# Reading a nanobody's interface with a UrcA family protein

The starting design is a 115-residue nanobody set against a UrcA family protein from Caulobacteraceae, meeting it mostly along its strands.

Target: MKTLSILAVSLLACAGASFAQTRAAFSVEALVANAPAYVSSRYAQSELPSGLIAELTAAGFECQHSATGSECTRSREASPVCFDVVRVDITAESVSADQNRLCMGAEE

Starting nanobody: QVQLVESGGGLVQAGGSLRLSCAASGFTFSSYIMYWYRQAPGKEREWVAAINPSGTMSEYADSVKGRFTISRDNAKNTVYLQMNSLKPEDTAVYYCYVKRGDDYWGQGTQVTVSA

Predicted starting complex, target first:
Amino acid sequence: MKTLSILAVSLLACAGASFAQTRAAFSVEALVANAPAYVSSRYAQSELPSGLIAELTAAGFECQHSATGSECTRSREASPVCFDVVRVDITAESVSADQNRLCMGAEE
Amino acid sequence: QVQLVESGGGLVQAGGSLRLSCAASGFTFSSYIMYWYRQAPGKEREWVAAINPSGTMSEYADSVKGRFTISRDNAKNTVYLQMNSLKPEDTAVYYCYVKRGDDYWGQGTQVTVSA
């Protein structure tokens, strides 16, 4: 019936999308709260690191890659003069994340 | 390995202008606030200017407002300090700085303003 096809078509909108269909939206907050737990619960080993990097990029992160791993960062305005920077470090062995507030005045 | 390399310092007469550059590498430059500091002989290092990640907002120490302009080019991973109407009091080593967990300083570039 055409109704079943419409439901299937709406699910096809995400081509990593079969992941989006079967799991919750990507959460930067959950990643920062406990990166190892979030990553292990969300991704199969075969999806790492590329699946995480793709979702970080879609969430507005900029990633820089090196021989030892990747650094992905995103900054957001916290106040007129302060920014929160989320930093995700991805190596072959681990994923870590933190958030730091950095302000444009004299650094303390 | 974070690197910050300043250039463009030199000797200039009072009232003159100079443009400093800081080439950055080893981190996601476009995500961080970039800073200029300076240290005159016998004085503590002091903040001069800062610029937000997108380059749309900047802040200045009162002593340089209206004379200095900070800018950045995220495609070139470079931050600049345009210094106009220079005074002998601006004589210092100028440092590029970023905080990303740890503090990272360039080696500095000397600016000398003669009377």

Residues are numbered sequentially along each chain. The nanobody's CDR1 lies across the target's Glu62, Gln64 and Thr73, CDR2 covers Phe83 and Met104, and CDR3 reaches Glu71, Arg87 and Leu102. Framework residues Tyr37 and Trp47 meet the target loop from Gly105 to Glu107.

Every structure here, and every gain, loss or tie, is a computed estimate rather than a measurement. Each variant makes substitutions in the nanobody and is compared with the current lead, initially the starting design.

## 1. G101R

Problem: Gly101 in CDR3 only grazes the target's Arg87 and Asn100. Does G101R move predicted binding up, down or not at all?

Solution: Up, and it becomes the current lead. Arg101 forms salt bridges with the target's Asp89 and Asp98. These probably outweigh the like charge of Arg87, which it lies against, and the loss of the nanobody's Arg100 backbone hydrogen bond to that residue.

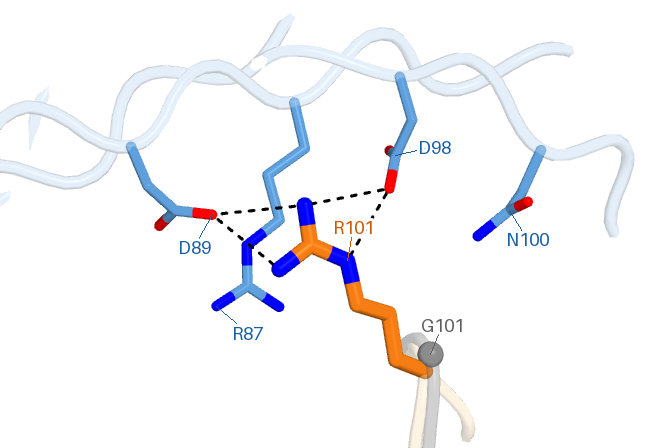
G101R near the target's Arg87, Asp89 and Asp98, with the old side chain gray, the new one orange and target residues blue. Only one of the repeated predictions is pictured each time, with dashes for its possible hydrogen bonds; only those that persist from model to model count as bonds in the text.

## 2. P53I

Problem: Pro53 in CDR2 rests on the target's Phe83. Does P53I improve predicted binding?

Solution: No, it declines. Ile53 still meets Phe83, but contacts elsewhere with the target's Val85, Leu102 and Gly105 disappear. Proline's rigid ring may help position the loop.

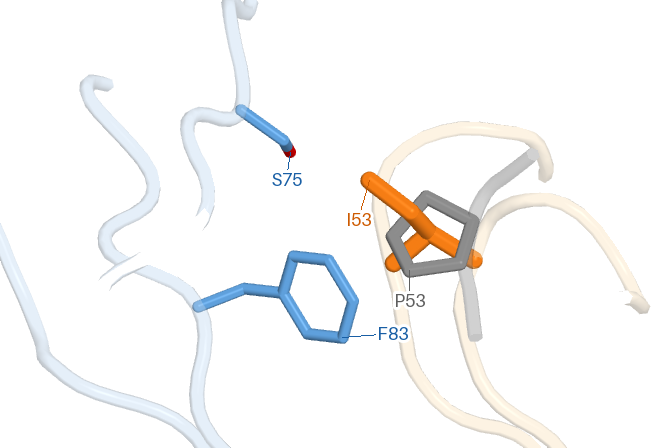
P53I beside the target's Ser75 and Phe83.

## 3. S30T/N52F

Problem: Ser30 in CDR1 hydrogen-bonds to the target's Glu62, and Asn52 in CDR2 touches Phe83 and Met104. Is S30T/N52F predicted to be beneficial, detrimental or neutral?

Solution: Detrimental. Thr30 keeps the bond, and Phe52 extends to the target's Glu77, Val81 and Cys82. The ring may crowd this surface, though the pair cannot separate the two effects.

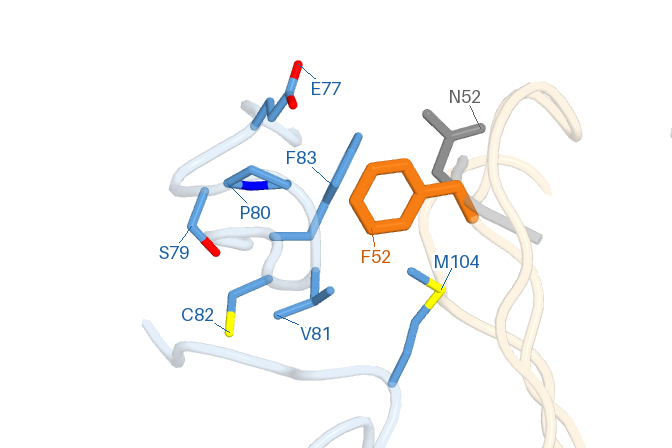
N52F among target residues including Glu77, Val81, Phe83 and Met104.

## 4. Y32F

Problem: Tyr32 in CDR1 lies against the target's Thr73, Val85 and Leu102. True or false: Y32F and the current lead are predicted to bind about equally.

Solution: False; the variant is predicted to bind worse. Phe32 keeps Thr73 and Val85 but loses Leu102, suggesting that the hydroxyl adds useful reach or helps seat the ring.

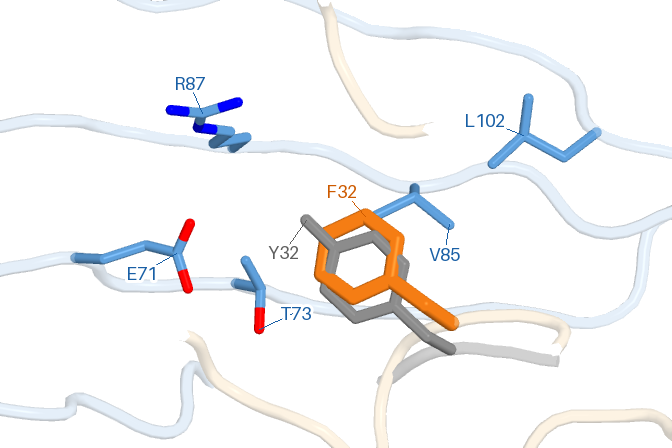
Y32F with the target's Thr73, Val85 and Leu102.

## 5. T28I/N52S

Problem: Thr28 in CDR1 hydrogen-bonds to the target's Glu71 and Thr73 and touches Cys63 and Gln64. The nanobody's Asn52 meets Phe83 and Met104. Can T28I/N52S be made without an expected loss of binding?

Solution: Yes, predicted binding improves greatly, and this becomes the current lead. Ile28 trades hydrogen bonds for broader packing that adds the target's Glu62 and Cys72, while Ser52 keeps asparagine's partners. The nanobody's Phe27 gains a backbone bond to Gln64, and its Met57 reaches Phe83. Both loops may settle more snugly, but neither substitution can be credited alone.

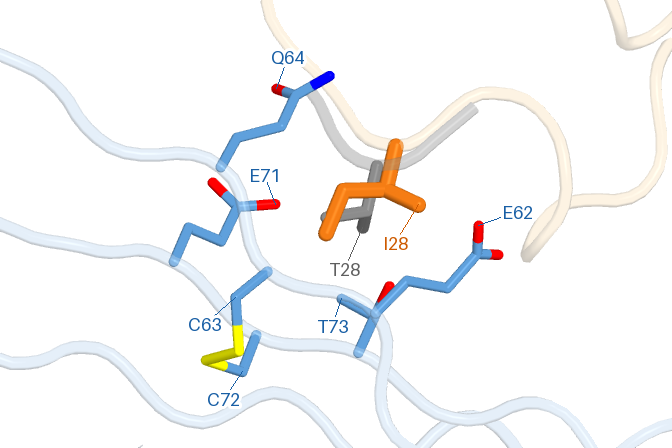
T28I against the target's Glu62 to Gln64 and Glu71 to Thr73.

## 6. I51L/M57L/R101Y

Problem: In CDR2, Ile51 skims the target's Met104 and Met57 touches Phe83, while Arg101 in CDR3 pairs with Asp89 and Asp98. Would I51L/M57L/R101Y be a stronger or weaker candidate?

Solution: Weaker, by prediction. Leu51 stays peripheral and Leu57 shifts to Met104. Tyr101 hydrogen-bonds to Asp98 and touches the target's Asn100, but cannot form salt bridges. The missing charge is a plausible cause, though not an isolated one.

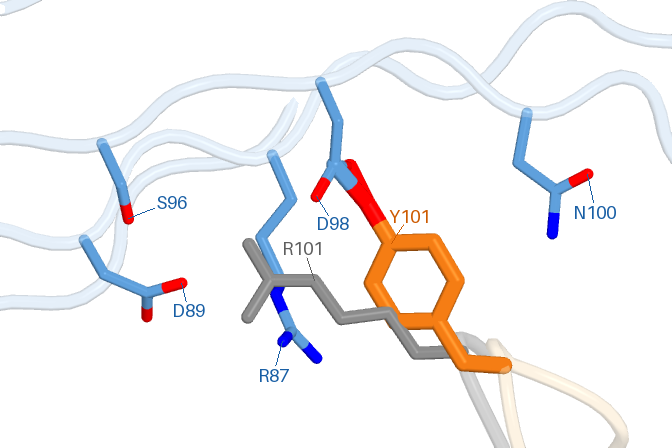
R101Y near the target's Arg87, Asp89, Asp98 and Asn100.

## 7. F27H

Problem: Phe27 in CDR1 makes a backbone hydrogen bond to the target's Gln64. With F27H, is predicted binding up, down or flat?

Solution: Down. His27 loses the bond and only brushes Gln64. Since the bond came from the backbone, the phenyl ring probably acts indirectly, supporting the loop's shape.

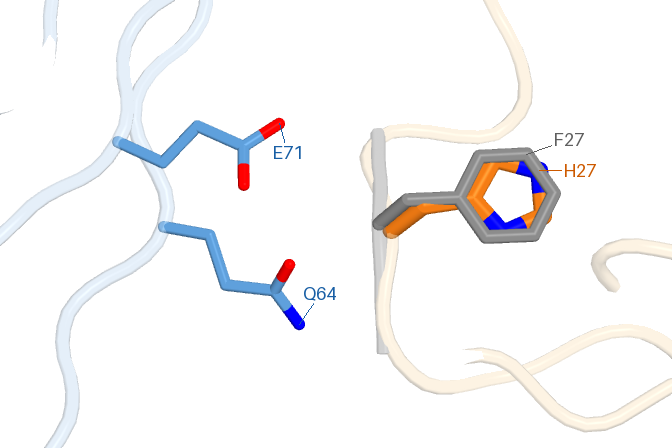
F27H near the target's Gln64 and Glu71.

## 8. I51V

Problem: Ile51 in CDR2 has only glancing contact with the target's Met104. Does I51V improve modelled binding?

Solution: No, it is on a par, and the current lead stays. Val51 is just as marginal, so the missing carbon probably contributed little.

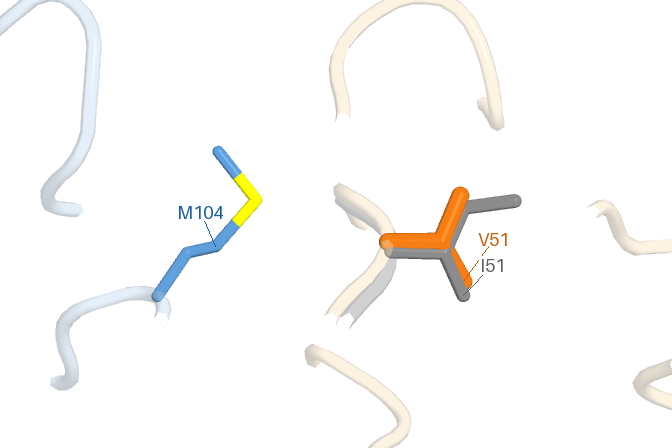
I51V near the target's Met104.

## 9. S52F

Problem: Ser52 in CDR2 sits against the target's Phe83 and Met104. Which label fits the prediction for S52F: beneficial, detrimental or neutral?

Solution: Detrimental, by a large margin. Phe52 adds the target's Glu77, Pro80, Val81 and Cys82, but the nanobody's Pro53 loses Ser75 and its Met57 loses Phe83. The ring probably wedges CDR2 away, so touching more residues need not mean a better fit.

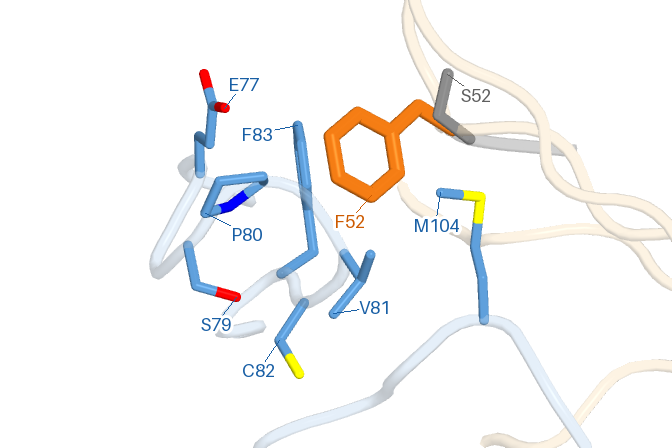
S52F with the target's Glu77, Pro80 to Phe83, and Met104.

## 10. D103N

Problem: The nanobody's Asp103, in CDR3, makes no lasting target contact. True or false: D103N leaves predicted binding about the same.

Solution: True, and it is not adopted. Asn103 also has no stable partner, so this charge seems to matter little.

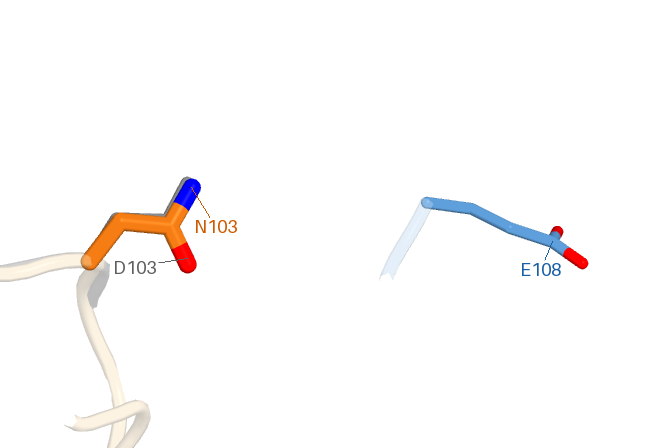
D103N shown with the target's Glu108.

## 11. S52L

Problem: The current lead still has Ser52 against the target's Phe83 and Met104. Can S52L be made without an expected loss of binding?

Solution: No, predicted binding drops sharply. Leu52 adds the target's Val81, but the nanobody's Ser31 and Pro53 lose Ser75, and its Ile33 loses Phe83. Leucine and phenylalanine both fare badly, which points to limited room.

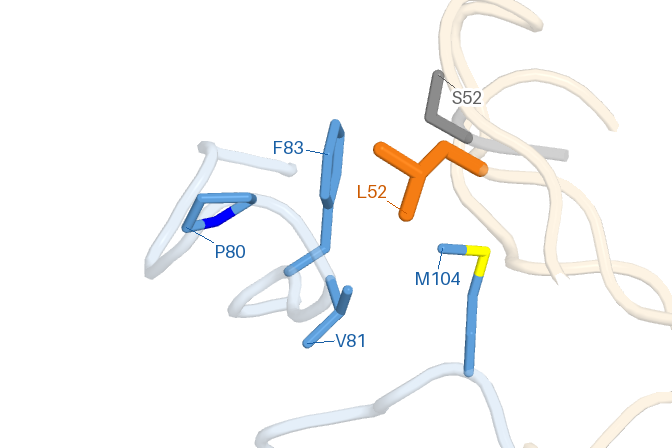
S52L beside the target's Val81, Phe83 and Met104.

## 12. I28V/Y32I

Problem: In CDR1, Ile28 covers the target's Glu62 to Gln64, Cys72 and Thr73, while Tyr32 spans Thr73, Val85 and Leu102. Would I28V/Y32I be a stronger or weaker candidate?

Solution: Much weaker, by prediction. Val28 gains Glu71 and a backbone bond to Gln64 but loses Cys63 and Cys72, and Ile32 retains only Leu102. The nanobody's Ser31 switches its hydrogen bond from Thr73 to Glu62, and its Arg101 loses Asp89. Shrinking both side chains probably unsettles the fit, though their shares are unknown.

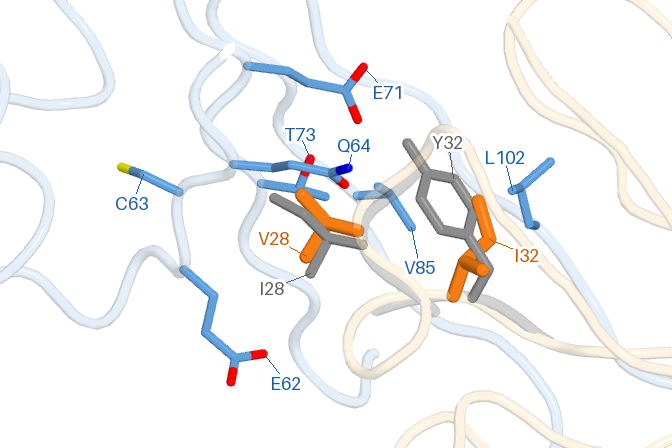
I28V/Y32I with the target's Glu62 to Gln64, Thr73, Val85 and Leu102.

## 13. Y35L/E59L

Problem: Tyr35 in CDR1 hydrogen-bonds to the target's Cys103 backbone and touches Met104. Glu59 in CDR2 rests on Val81 and Met104. With Y35L/E59L, is predicted binding up, down or flat?

Solution: Flat, so the current lead stays. Leu35 leaves the interface, Leu59 keeps glutamate's partners, and some other CDR2 contacts fade. The tyrosine's bond may be dispensable, or leucine's better match to the nonpolar Val81 and Met104 may offset its loss.

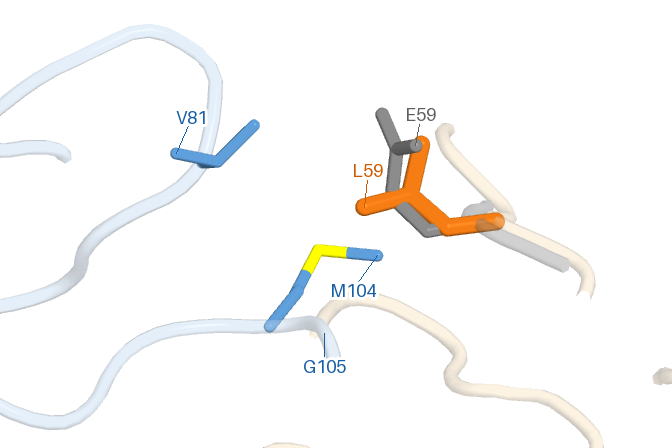
E59L beside the target's Val81, Met104 and Gly105.

## 14. Y35H/M57K/S58T

Problem: The nanobody's Tyr35 bonds to the target's Cys103 backbone. In CDR2, Met57 touches the target's Phe83 and Ser58 grazes Met104. Does Y35H/M57K/S58T improve predicted binding?

Solution: Yes, and it becomes the current lead. Lys57 forms a salt bridge with the target's Glu77, while His35 only skims Cys103 to Gly105 and Thr58 has no lasting partner. The charge pair is the likeliest reason, but no variant tests it alone.

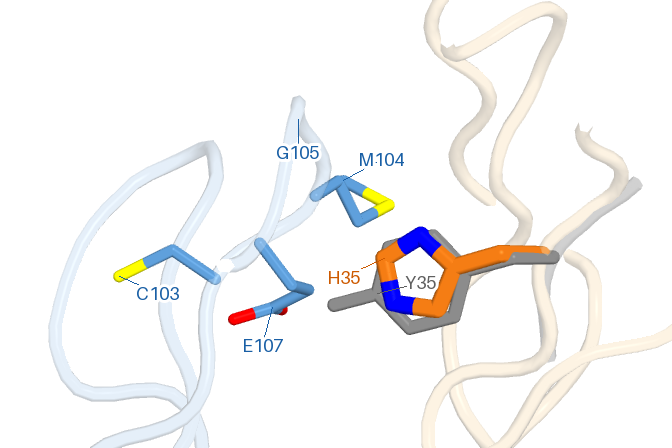
Y35H near the target's Cys103, Met104, Gly105 and Glu107.

## 15. R100Y

Problem: Arg100 in CDR3 forms a salt bridge with the target's Glu71, close to the like-charged Arg87. Is R100Y predicted to be beneficial, detrimental or neutral?

Solution: Detrimental. Tyr100 leans on Glu71 and hydrogen-bonds to it, while the nanobody's Tyr32 loses Thr73. The salt bridge seems worth more than relief from the nearby positive charge.

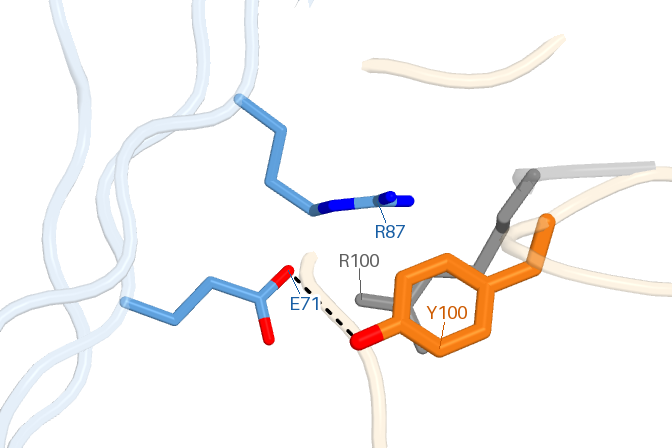
R100Y with the target's Glu71 and Arg87.

## 16. I51A

Problem: Ile51 in CDR2 remains at the fringe of the target's Met104. True or false: I51A and the current lead are predicted to bind about equally.

Solution: True, so isoleucine stays. Ala51 is similarly peripheral, and the nanobody's Ser52 regains contact with Met104. As with valine, a smaller side chain seems to cost little here.

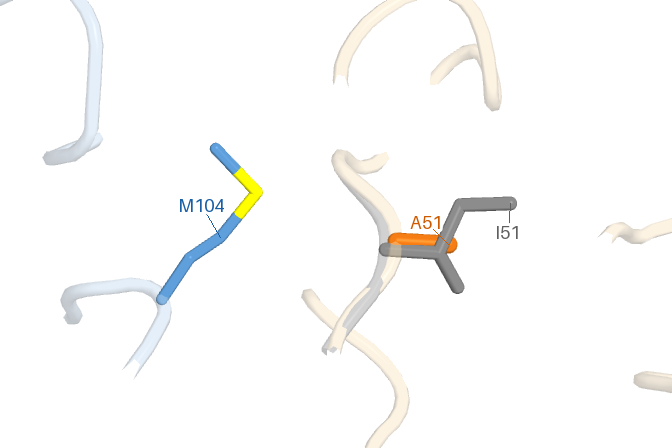
I51A near the target's Met104.

## What this target favors

The best design is variant 14, which carries T28I/Y35H/N52S/M57K/S58T/G101R. It is predicted to bind far better than the start, with a confidently modelled interface.

Final nanobody: QVQLVESGGGLVQAGGSLRLSCAASGFIFSSYIMHWYRQAPGKEREWVAAISPSGTKTEYADSVKGRFTISRDNAKNTVYLQMNSLKPEDTAVYYCYVKRRDDYWGQGTQVTVSA

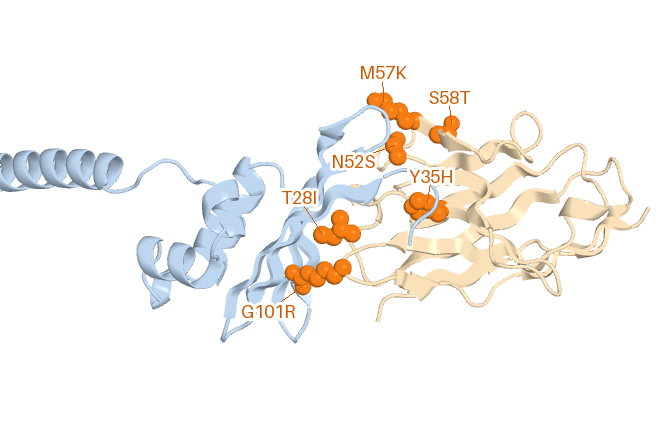
The final complex, with the target pale blue, the nanobody pale orange and side chains that differ from the start as orange spheres.

The predictions favor positive charges facing the target's acidic residues: Arg100 for Glu71, Arg101 for Asp89 and Asp98, and probably Lys57 for Glu77. In CDR1, they favor Phe27 supporting a backbone bond to the target's Gln64, Tyr32 spanning Thr73, Val85 and Leu102, and probably the nonpolar Ile28 across the strands.

Against the target's Phe83, they favor a small residue such as serine at nanobody position 52 and proline at 53. The nanobody's Ile33, Tyr37 and Trp47 also sit in the interface but are untested, while its positions 51 and 103, and perhaps 35, look tolerant. The changes to avoid, by prediction, are bulk at 52, trimming Tyr32, replacing Phe27 or Pro53, and giving up the CDR3 salt bridges.